Student: Which surface of the target does this antibody Fv cover? The target is an archaeal Rieske (2Fe-2S) protein: MPFVKIGKTSDVQNRKGRLFIVNGNRVAVFNVNGEFFAIDSRCPHHGIDLAGGYLNGKIVTCPGHGWEFDLETGENVILPVSVRKYNIKSEGGNLLLEI

The starting heavy and light chains are: VH: EVQLVESGGGLVQPGGSLRLSCAASGFTFSDYYFNWVRQAPGKGLEWVSYISKSSTYIYYADSVKGRFTISRDNAKNSLYLQMNSLRAEDTAVYYCARVKFDFPRGSADDHWGQGTLVTVSS VL: DIQLTQSPSSLSASVGDRVTITCQASQDDVLLLNWYQQKPGKAPKLLIYDITNLQTGVPSRFSGSGSGTDFTFTISSLQPEDIATYYCQQYNRENLATFGGGTKVEIK

The predicted pose of the binder on its target:
């Protein structure tokens, strides 16, 4: 799959997430100390936006019912559920998403 | 069609070891979590172990912790259970079960193998 | 440890009867609750997932309800092919996937 420029690294604050709409997909992108991660933004429980979730390291907590997802794998840390993980990289201050 | 086929069961003495395998076909193995569930003769179902897609999250029932090891090889579409220090109370039919994820609703063990019998006896 | 108590452990009913099975958790910590059917000599089969959702291909006479610690599985009109043992299963934060003790359903 090709990499698509979705924005700049400065668009996502450190220790925060931001929602991007890419080819009709809702993608949450997170900045963890300069390392970027991308997952489907819809929490599997009620579809709440994970981009607004609480970060603790590479774990994001859904603001709805407190479900926790691993940003490296898309997996919930306890429940047998997951969200789609996207490959993302930064080059020259640009965010590139493989989609 | 979805298939799960367990193998590796048999008769073993207490303190012995067995390695169970579960061969999967008919679906994308790497998209699913898996459980091992056992059933002693004439008894109910007992959860044994659970493994995430990436093997990052692995959990065990207290009764087997430290003795059993779950693993998977996504390239071979296979799930494993290494069972060490076996005891008489480990005698059971062992099932592998695929864990369905149904967005936005929860998860359940939607396909089960036919089981493999493990008998631990002197 | 979180325990699931199923009631009754066995029951006998006539074809066409409404059958109700309960599953009670020892703590209000259930994240997911599922129901399975197991016929003698066979692997379990999923009927209901996440309390109320019917698995594809399962007849509409099967249903589930409940919340908190109390959950109910119902067969609205018992059929001869429903002779089986039924299990509830939960997922929780501590000891993950716990099964109830089972309910054996027989025809009078």
């Amino acid at each position: 799959m090709p990499f698509v420029k979705i924005g700049k690294t400065s668009d996502v604050q450190n220790r925060k997430g931001r929602l991007f709409i890419v080819n009709g997909n809702r993608v949450a992108v997170f900045n963890v100390n300069g390392e970027f991660f991308a997952i489907d933004s819809r929490c599997p429980h009620h579809g709440i936006d994970l981009a607004g979730g609480y970060l603790n390291g590479k774990i994001v907590t859904c603001p709805g019912h407190g479900w926790e997802f691993d940003l490296e794998t898309g997996e919930n840390v306890i429940l047998p559920v997951s969200v789609r993980k996207y490959n993302i990289k930064s080059e020259g201050g640009n965010l590139l998403l493989e989609i | 069609e979805v298939q799960l086929v367990e193998s590796g069961g048999g008769l073993v003495q207490p303190g012995g070891s067995l390695r169970l395998s579960c061969a999967a076909s008919g679906f994308t193995f790497s998209d699913y979590y898996f459980n091992w569930v056992r059933q002693a003769p004439g008894k109910g179902l007992e959860w044994v172990s659970y493994i995430s897609k990436s093997s990052t999250y692995i959990y065990y029932a207290d009764s087997v912790k430290g003795r059993f090891t779950i693993s998977r090889d996504n390239a071979k579409n296979s799930l494993y259970l290494q069972m060490n220090s076996l005891r008489a109370e480990d005698t059971a039919v062992y099932y592998c079960a695929r864990v369905k994820f149904d967005f936005p609703r929860g998860s359940a063990d939607d396909h089960w193998g036919q089981g493999t019998l493990v008998t631990v006896s002197s | 440890d979180i325990q699931l108590t199923q009631s009754p452990s066995s029951l006998s009913a006539s074809v066409g009867d409404r059958v109700t099975i309960t599953c009670q958790a020892s703590q209000d910590d259930v994240l997911l609750l599922n129901w399975y059917q197991q016929k003698p000599g066979k692997a379990p089969k999923l009927l209901i997932y996440d309390i109320t959702n019917l698995q594809t291909g399962v007849p509409s006479r099967f249903s589930g309800s409940g919340s908190g610690t109390d959950f109910t599985f119902t067969i609205s009109s018992l059929q001869p092919e429903d002779i089986a043992t039924y299990y509830c299963q939960q997922y929780n934060r501590e000891n993950l996937a716990t099964f109830g003790g089972g309910t054996k359903v027989e025809i009078k």

Tutor: Mostly loops. Numbering runs sequentially along each chain, with no antibody scheme. The target's E75 to S82 stretch offers an acidic side chain, exposed backbone and the nonpolar V77, I78, L79, P80 and V81. Beside it lie D70 and a loop bearing R42 and P44. All structures and outcomes here are computed predictions, not measurements.

Student: What happens with heavy S52H?

Tutor: It is predicted to bind far worse. In the parent, the design each edit builds on, this CDR-H2 serine hydrogen bonds to target E75. The variant has no reliable docked pose, so I can only infer that a ring is too bulky here.

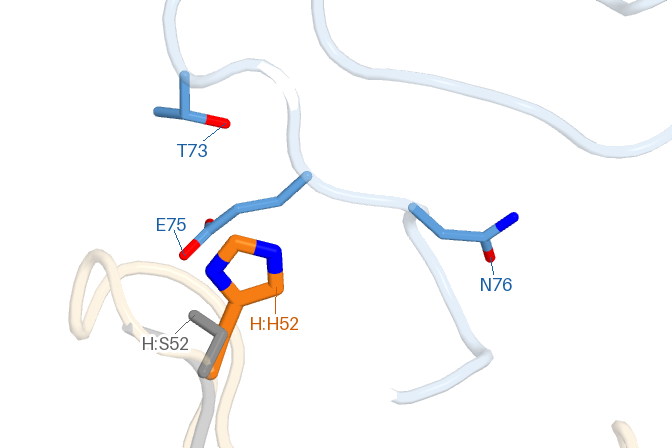
Heavy S52H laid onto the parent's pose near target T73, E75 and N76, with the old side chain gray, the new one orange and the target blue. Throughout, dashed lines are the polar contacts of just the one model drawn; the discussion ignores those that don't recur across predictions.

Student: And heavy S52F/Y57F/F103S?

Tutor: This ranks far lower, with no trustworthy pose. The edits remove the hydroxyls that bond heavy S52 to target E75 and heavy Y57 to D70, plus the ring resting on target R42 and P44. No single edit can be blamed.

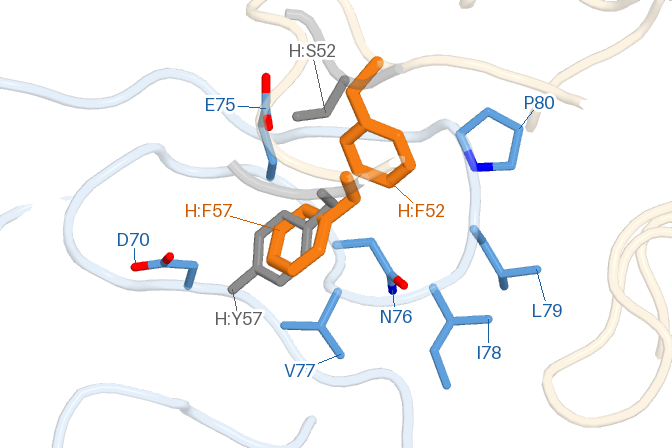
Heavy Y57F and S52F, with target D70 and E75 through P80.

Student: What about heavy S52G?

Tutor: Predicted binding is reduced. Glycine loses the hydrogen bond and only grazes target E75. Since shrinking and enlarging this residue both fare poorly, it probably needs to be small and able to donate a hydrogen bond.

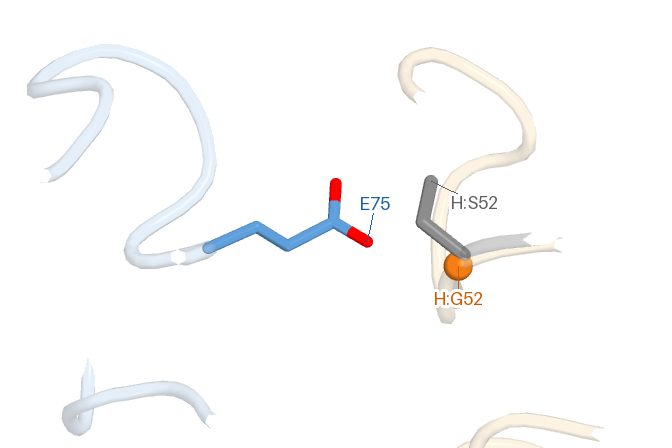
Heavy S52G beside target E75.

Student: How does heavy S54D fare?

Tutor: It scores below the parent. The serine bonds to target E75 through both backbone and side chain, whereas aspartate sets a negative charge beside that carboxylate. Repulsion is the likely cost.

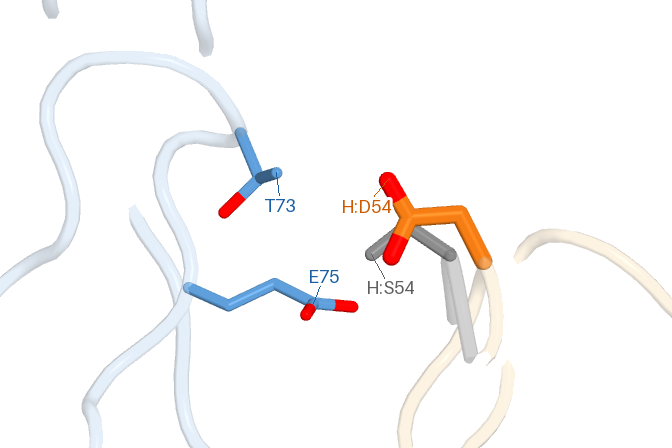
Heavy S54D with target T73 and E75.

Student: And heavy Y33F, in CDR-H1?

Tutor: It is predicted to bind better and becomes the parent. Tyrosine lies against target E75, P80 and V81 and bonds to the V81 backbone. Phenylalanine keeps the P80 and V81 packing without that bond, and heavy Y50 loses its bond to the target I78 backbone. Those losses don't explain the gain, though a plain ring may suit this nonpolar spot.

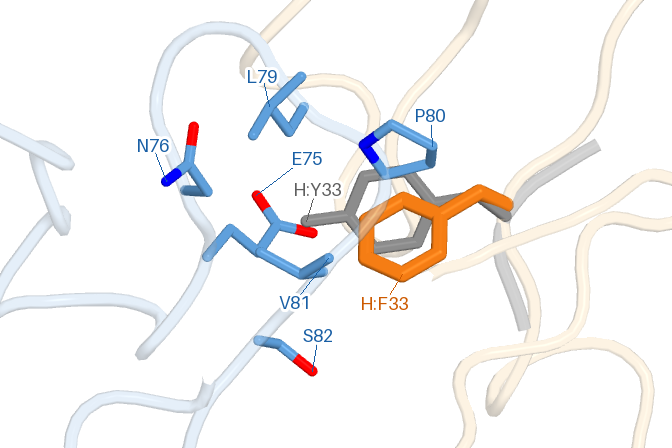
Heavy Y33F with target E75, N76 and L79 through S82.

Student: What does heavy K100Y do?

Tutor: Predicted binding is improved, so it is carried forward. This CDR-H3 lysine has no lasting contact, while tyrosine settles against target V81. Heavy F101 gives up packing with target P44 and V81 but forms a backbone-to-backbone hydrogen bond with P80. The added nonpolar contact and the resettled loop may both contribute.

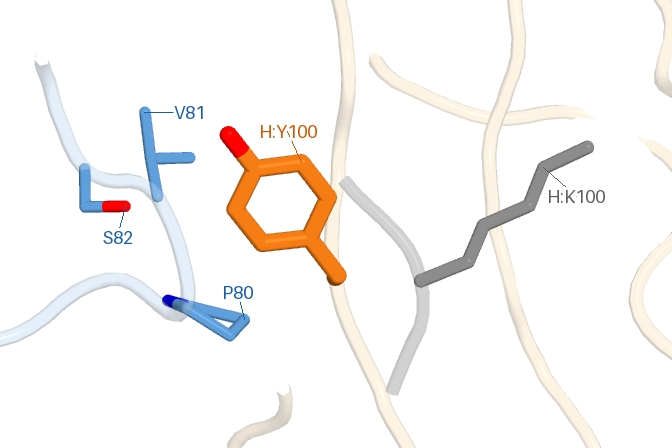
Heavy K100Y with target P80, V81 and S82.

Student: Heavy T56N?

Tutor: That edit is expected to hurt. Threonine and asparagine alike only brush target D70, T73 and E75, so the contacts offer no explanation.

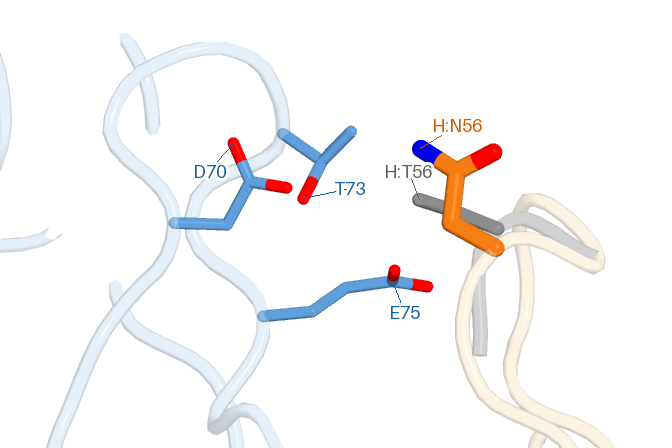
Heavy T56N near target D70, T73 and E75.

Student: How about heavy Y57P?

Tutor: It scores far below the parent, and no dependable pose emerges. Tyrosine hydrogen bonds to target D70 and lies against D70 and V77. Proline has neither the hydroxyl nor the reach, and may also distort CDR-H2.

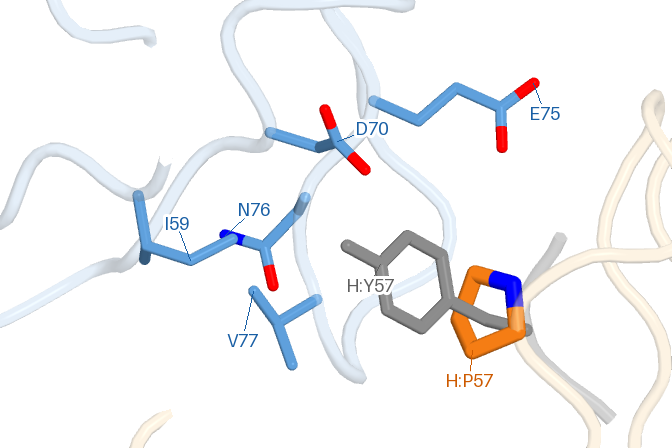
Heavy Y57P with target I59, D70, E75, N76 and V77.

Student: And heavy Y50N/S52R/Y57G?

Tutor: Predicted binding is greatly reduced, and the pose is uncertain. In the parent, heavy Y50 bonds to the target backbone at I78 and L79, while heavy S52 and Y57 hold E75 and D70. All are replaced together, so their shares are unknown. Arginine's charge complements E75, but its bulk may not fit.

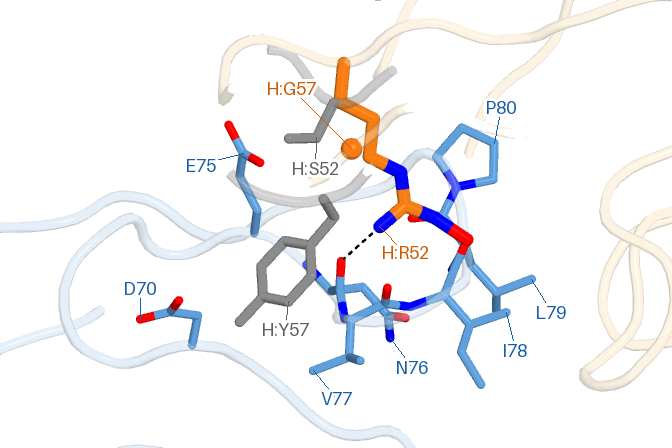
Heavy S52R and Y57G, with target D70 and E75 through P80.

Student: What comes of heavy P104F with light N53R/L96H?

Tutor: The variant ranks higher and becomes the parent. Where heavy P104 touches target P44, phenylalanine spreads across R42, C43 and P44. Light H96, in CDR-L3, keeps leucine's contact with target I78 and adds a hydrogen bond to its backbone. Light N53, in CDR-L2, has no stable contact, and arginine only skims target H45 and H46. Light R93 also gains a salt bridge to target E68. Broader packing and new polar bonds plausibly help, but the credit belongs to the set.

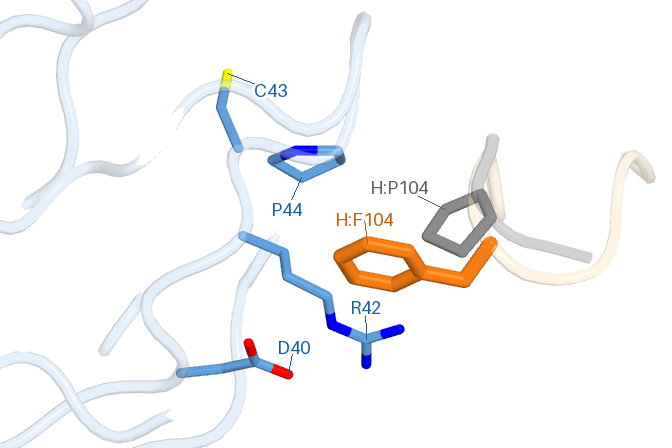
Heavy P104F with target D40, R42, C43 and P44.

Student: And heavy Y100H?

Tutor: Predicted binding is about unchanged, and the parent stays. Histidine gives up tyrosine's contact with target V81 and merely brushes P80 and S82. So V81 packing may not be why tyrosine scores above lysine. Having a ring, or shedding the charge, could matter more.

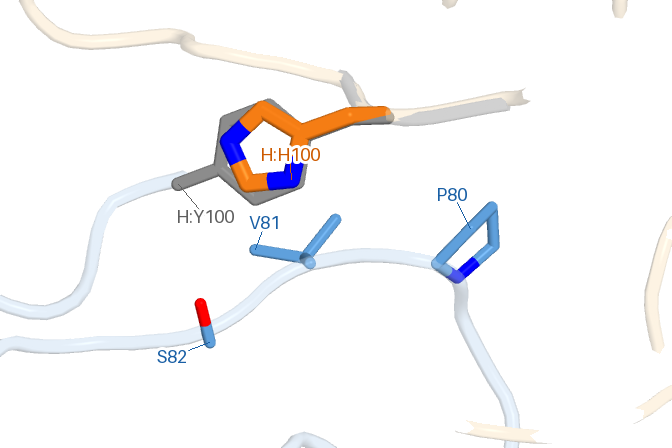
Heavy Y100H with target P80, V81 and S82.

Student: What does heavy S54D do on this parent?

Tutor: It is again predicted to bind worse. A carboxylate replaces the serine bonded to target E75, and heavy F103 loses contact with target H45. The same result on two parents supports charge repulsion as the cause.

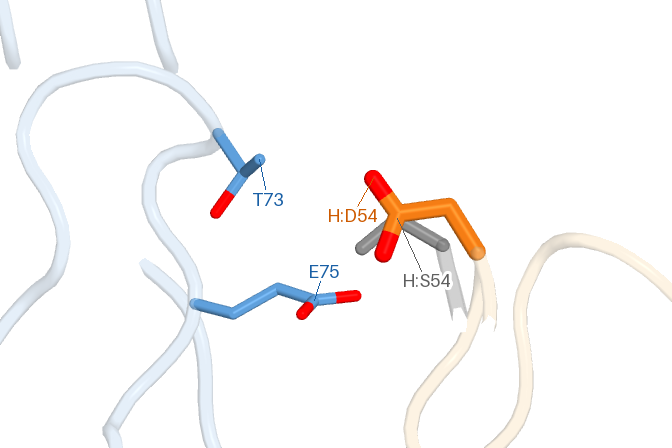
Heavy S54D next to target T73 and E75.

Student: And heavy S54H/F101N/F104M?

Tutor: Together they are expected to hurt. Heavy H54 keeps the hydrogen bonding to target E75 and adds packing with T73 and E75. Heavy N101 touches target V81 but loses phenylalanine's packing and backbone bond with P80. Heavy M104 trades target R42 and C43 for H46 and G47, and bonds to the P44 backbone. The new contacts may not repay the loss of the aromatic rings, but no edit is isolated.

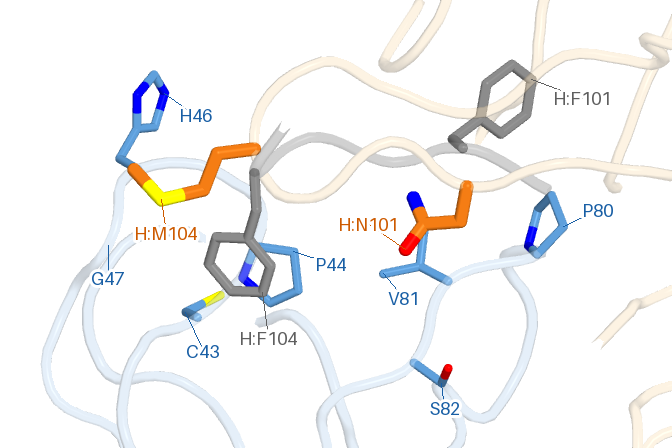
Heavy F104M and F101N, with target C43, P44, H46, G47 and P80 through S82.

Student: What about heavy F33R?

Tutor: It ranks far lower. Phenylalanine now covers target E75, P80 and V81. Arginine retains P80 and bonds to S82, but heavy Y50 loses its backbone bonds to target I78 and L79 and its contact with P80. A flexible, charged side chain seems to unsettle this nonpolar centre.

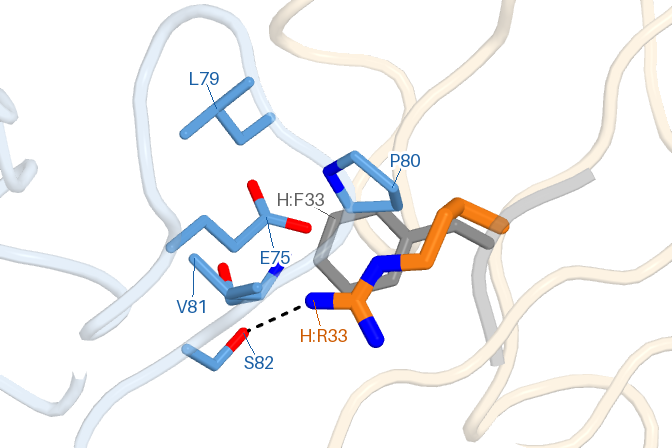
Heavy F33R with target E75 and L79 through S82.

Student: Heavy Y59N?

Tutor: It is predicted to bind much worse. This CDR-H2 tyrosine bonds to the target V77 backbone and leans on I78. Asparagine makes no lasting contact, probably because it is too short.

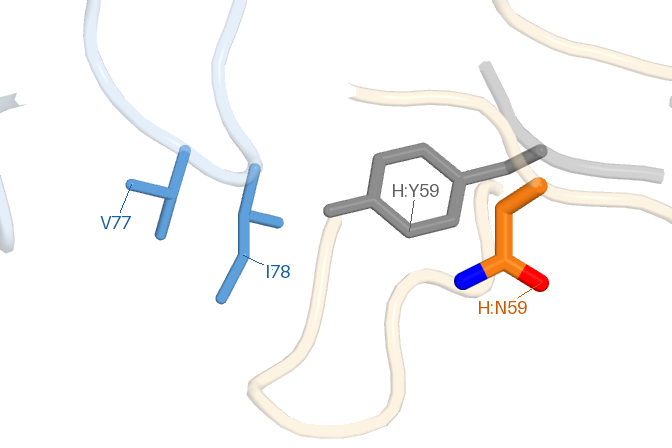
Heavy Y59N with target V77 and I78.

Student: And heavy Y50S?

Tutor: It scores below the parent. Tyrosine bonds to the target backbone at I78 and L79 and rests against P80. Serine holds none of these contacts, suggesting that the hydroxyl needs the ring to carry it to the target.

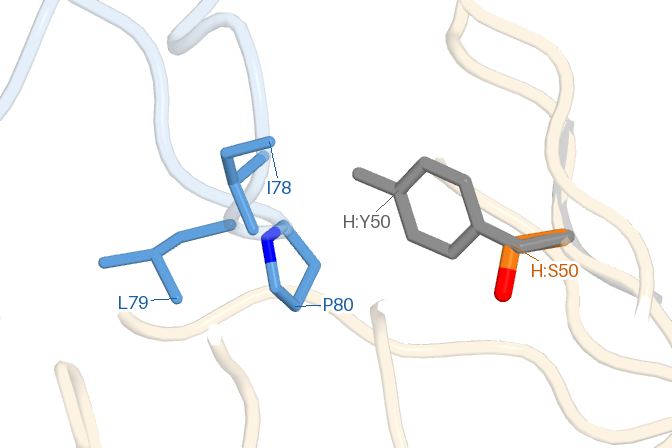
Heavy Y50S with target I78, L79 and P80.

Student: Which design is best overall?

Tutor: The one carrying heavy Y33F/K100Y/P104F and light N53R/L96H. It is predicted to bind far better than the start, with a confidently modelled interface: VH: EVQLVESGGGLVQPGGSLRLSCAASGFTFSDYFFNWVRQAPGKGLEWVSYISKSSTYIYYADSVKGRFTISRDNAKNSLYLQMNSLRAEDTAVYYCARVYFDFFRGSADDHWGQGTLVTVSS VL: DIQLTQSPSSLSASVGDRVTITCQASQDDVLLLNWYQQKPGKAPKLLIYDITRLQTGVPSRFSGSGSGTDFTFTISSLQPEDIATYYCQQYNRENHATFGGGTKVEIK

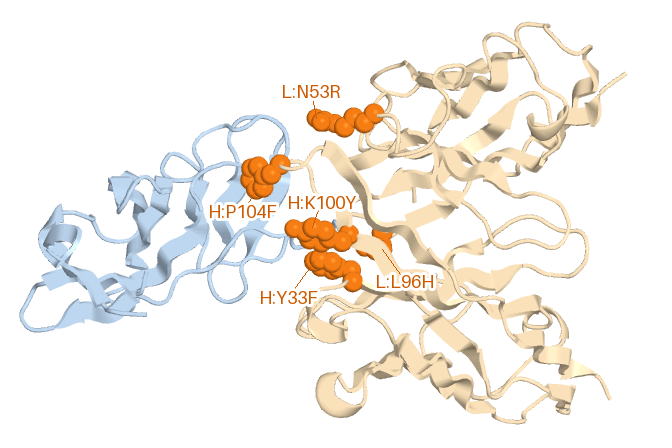
The final complex, with the target pale blue, the binder pale orange and side chains that differ from the start as orange spheres.

Student: So what does this target want from a binder?

Tutor: The predictions favor aromatic side chains along the target's V77 to V81 stretch. That means phenylalanine at heavy 33, and tyrosines at heavy 50 and 59 whose hydroxyls reach the target backbone. Heavy 100 does about equally well with tyrosine or histidine. At the acidic edge, they favor serines at heavy 52 and 54 for target E75, tyrosine at heavy 57 for D70, and keeping threonine at heavy 56.

Phenylalanines at heavy 101, 103 and 104 cover target P80 and the P44 loop, while light H96 and R93 engage target I78 and E68, though none of these is tested alone. The predictions argue against bulk or glycine at heavy 52, a negative charge at heavy 54, arginine at heavy 33, and short replacements for the CDR-H2 tyrosines.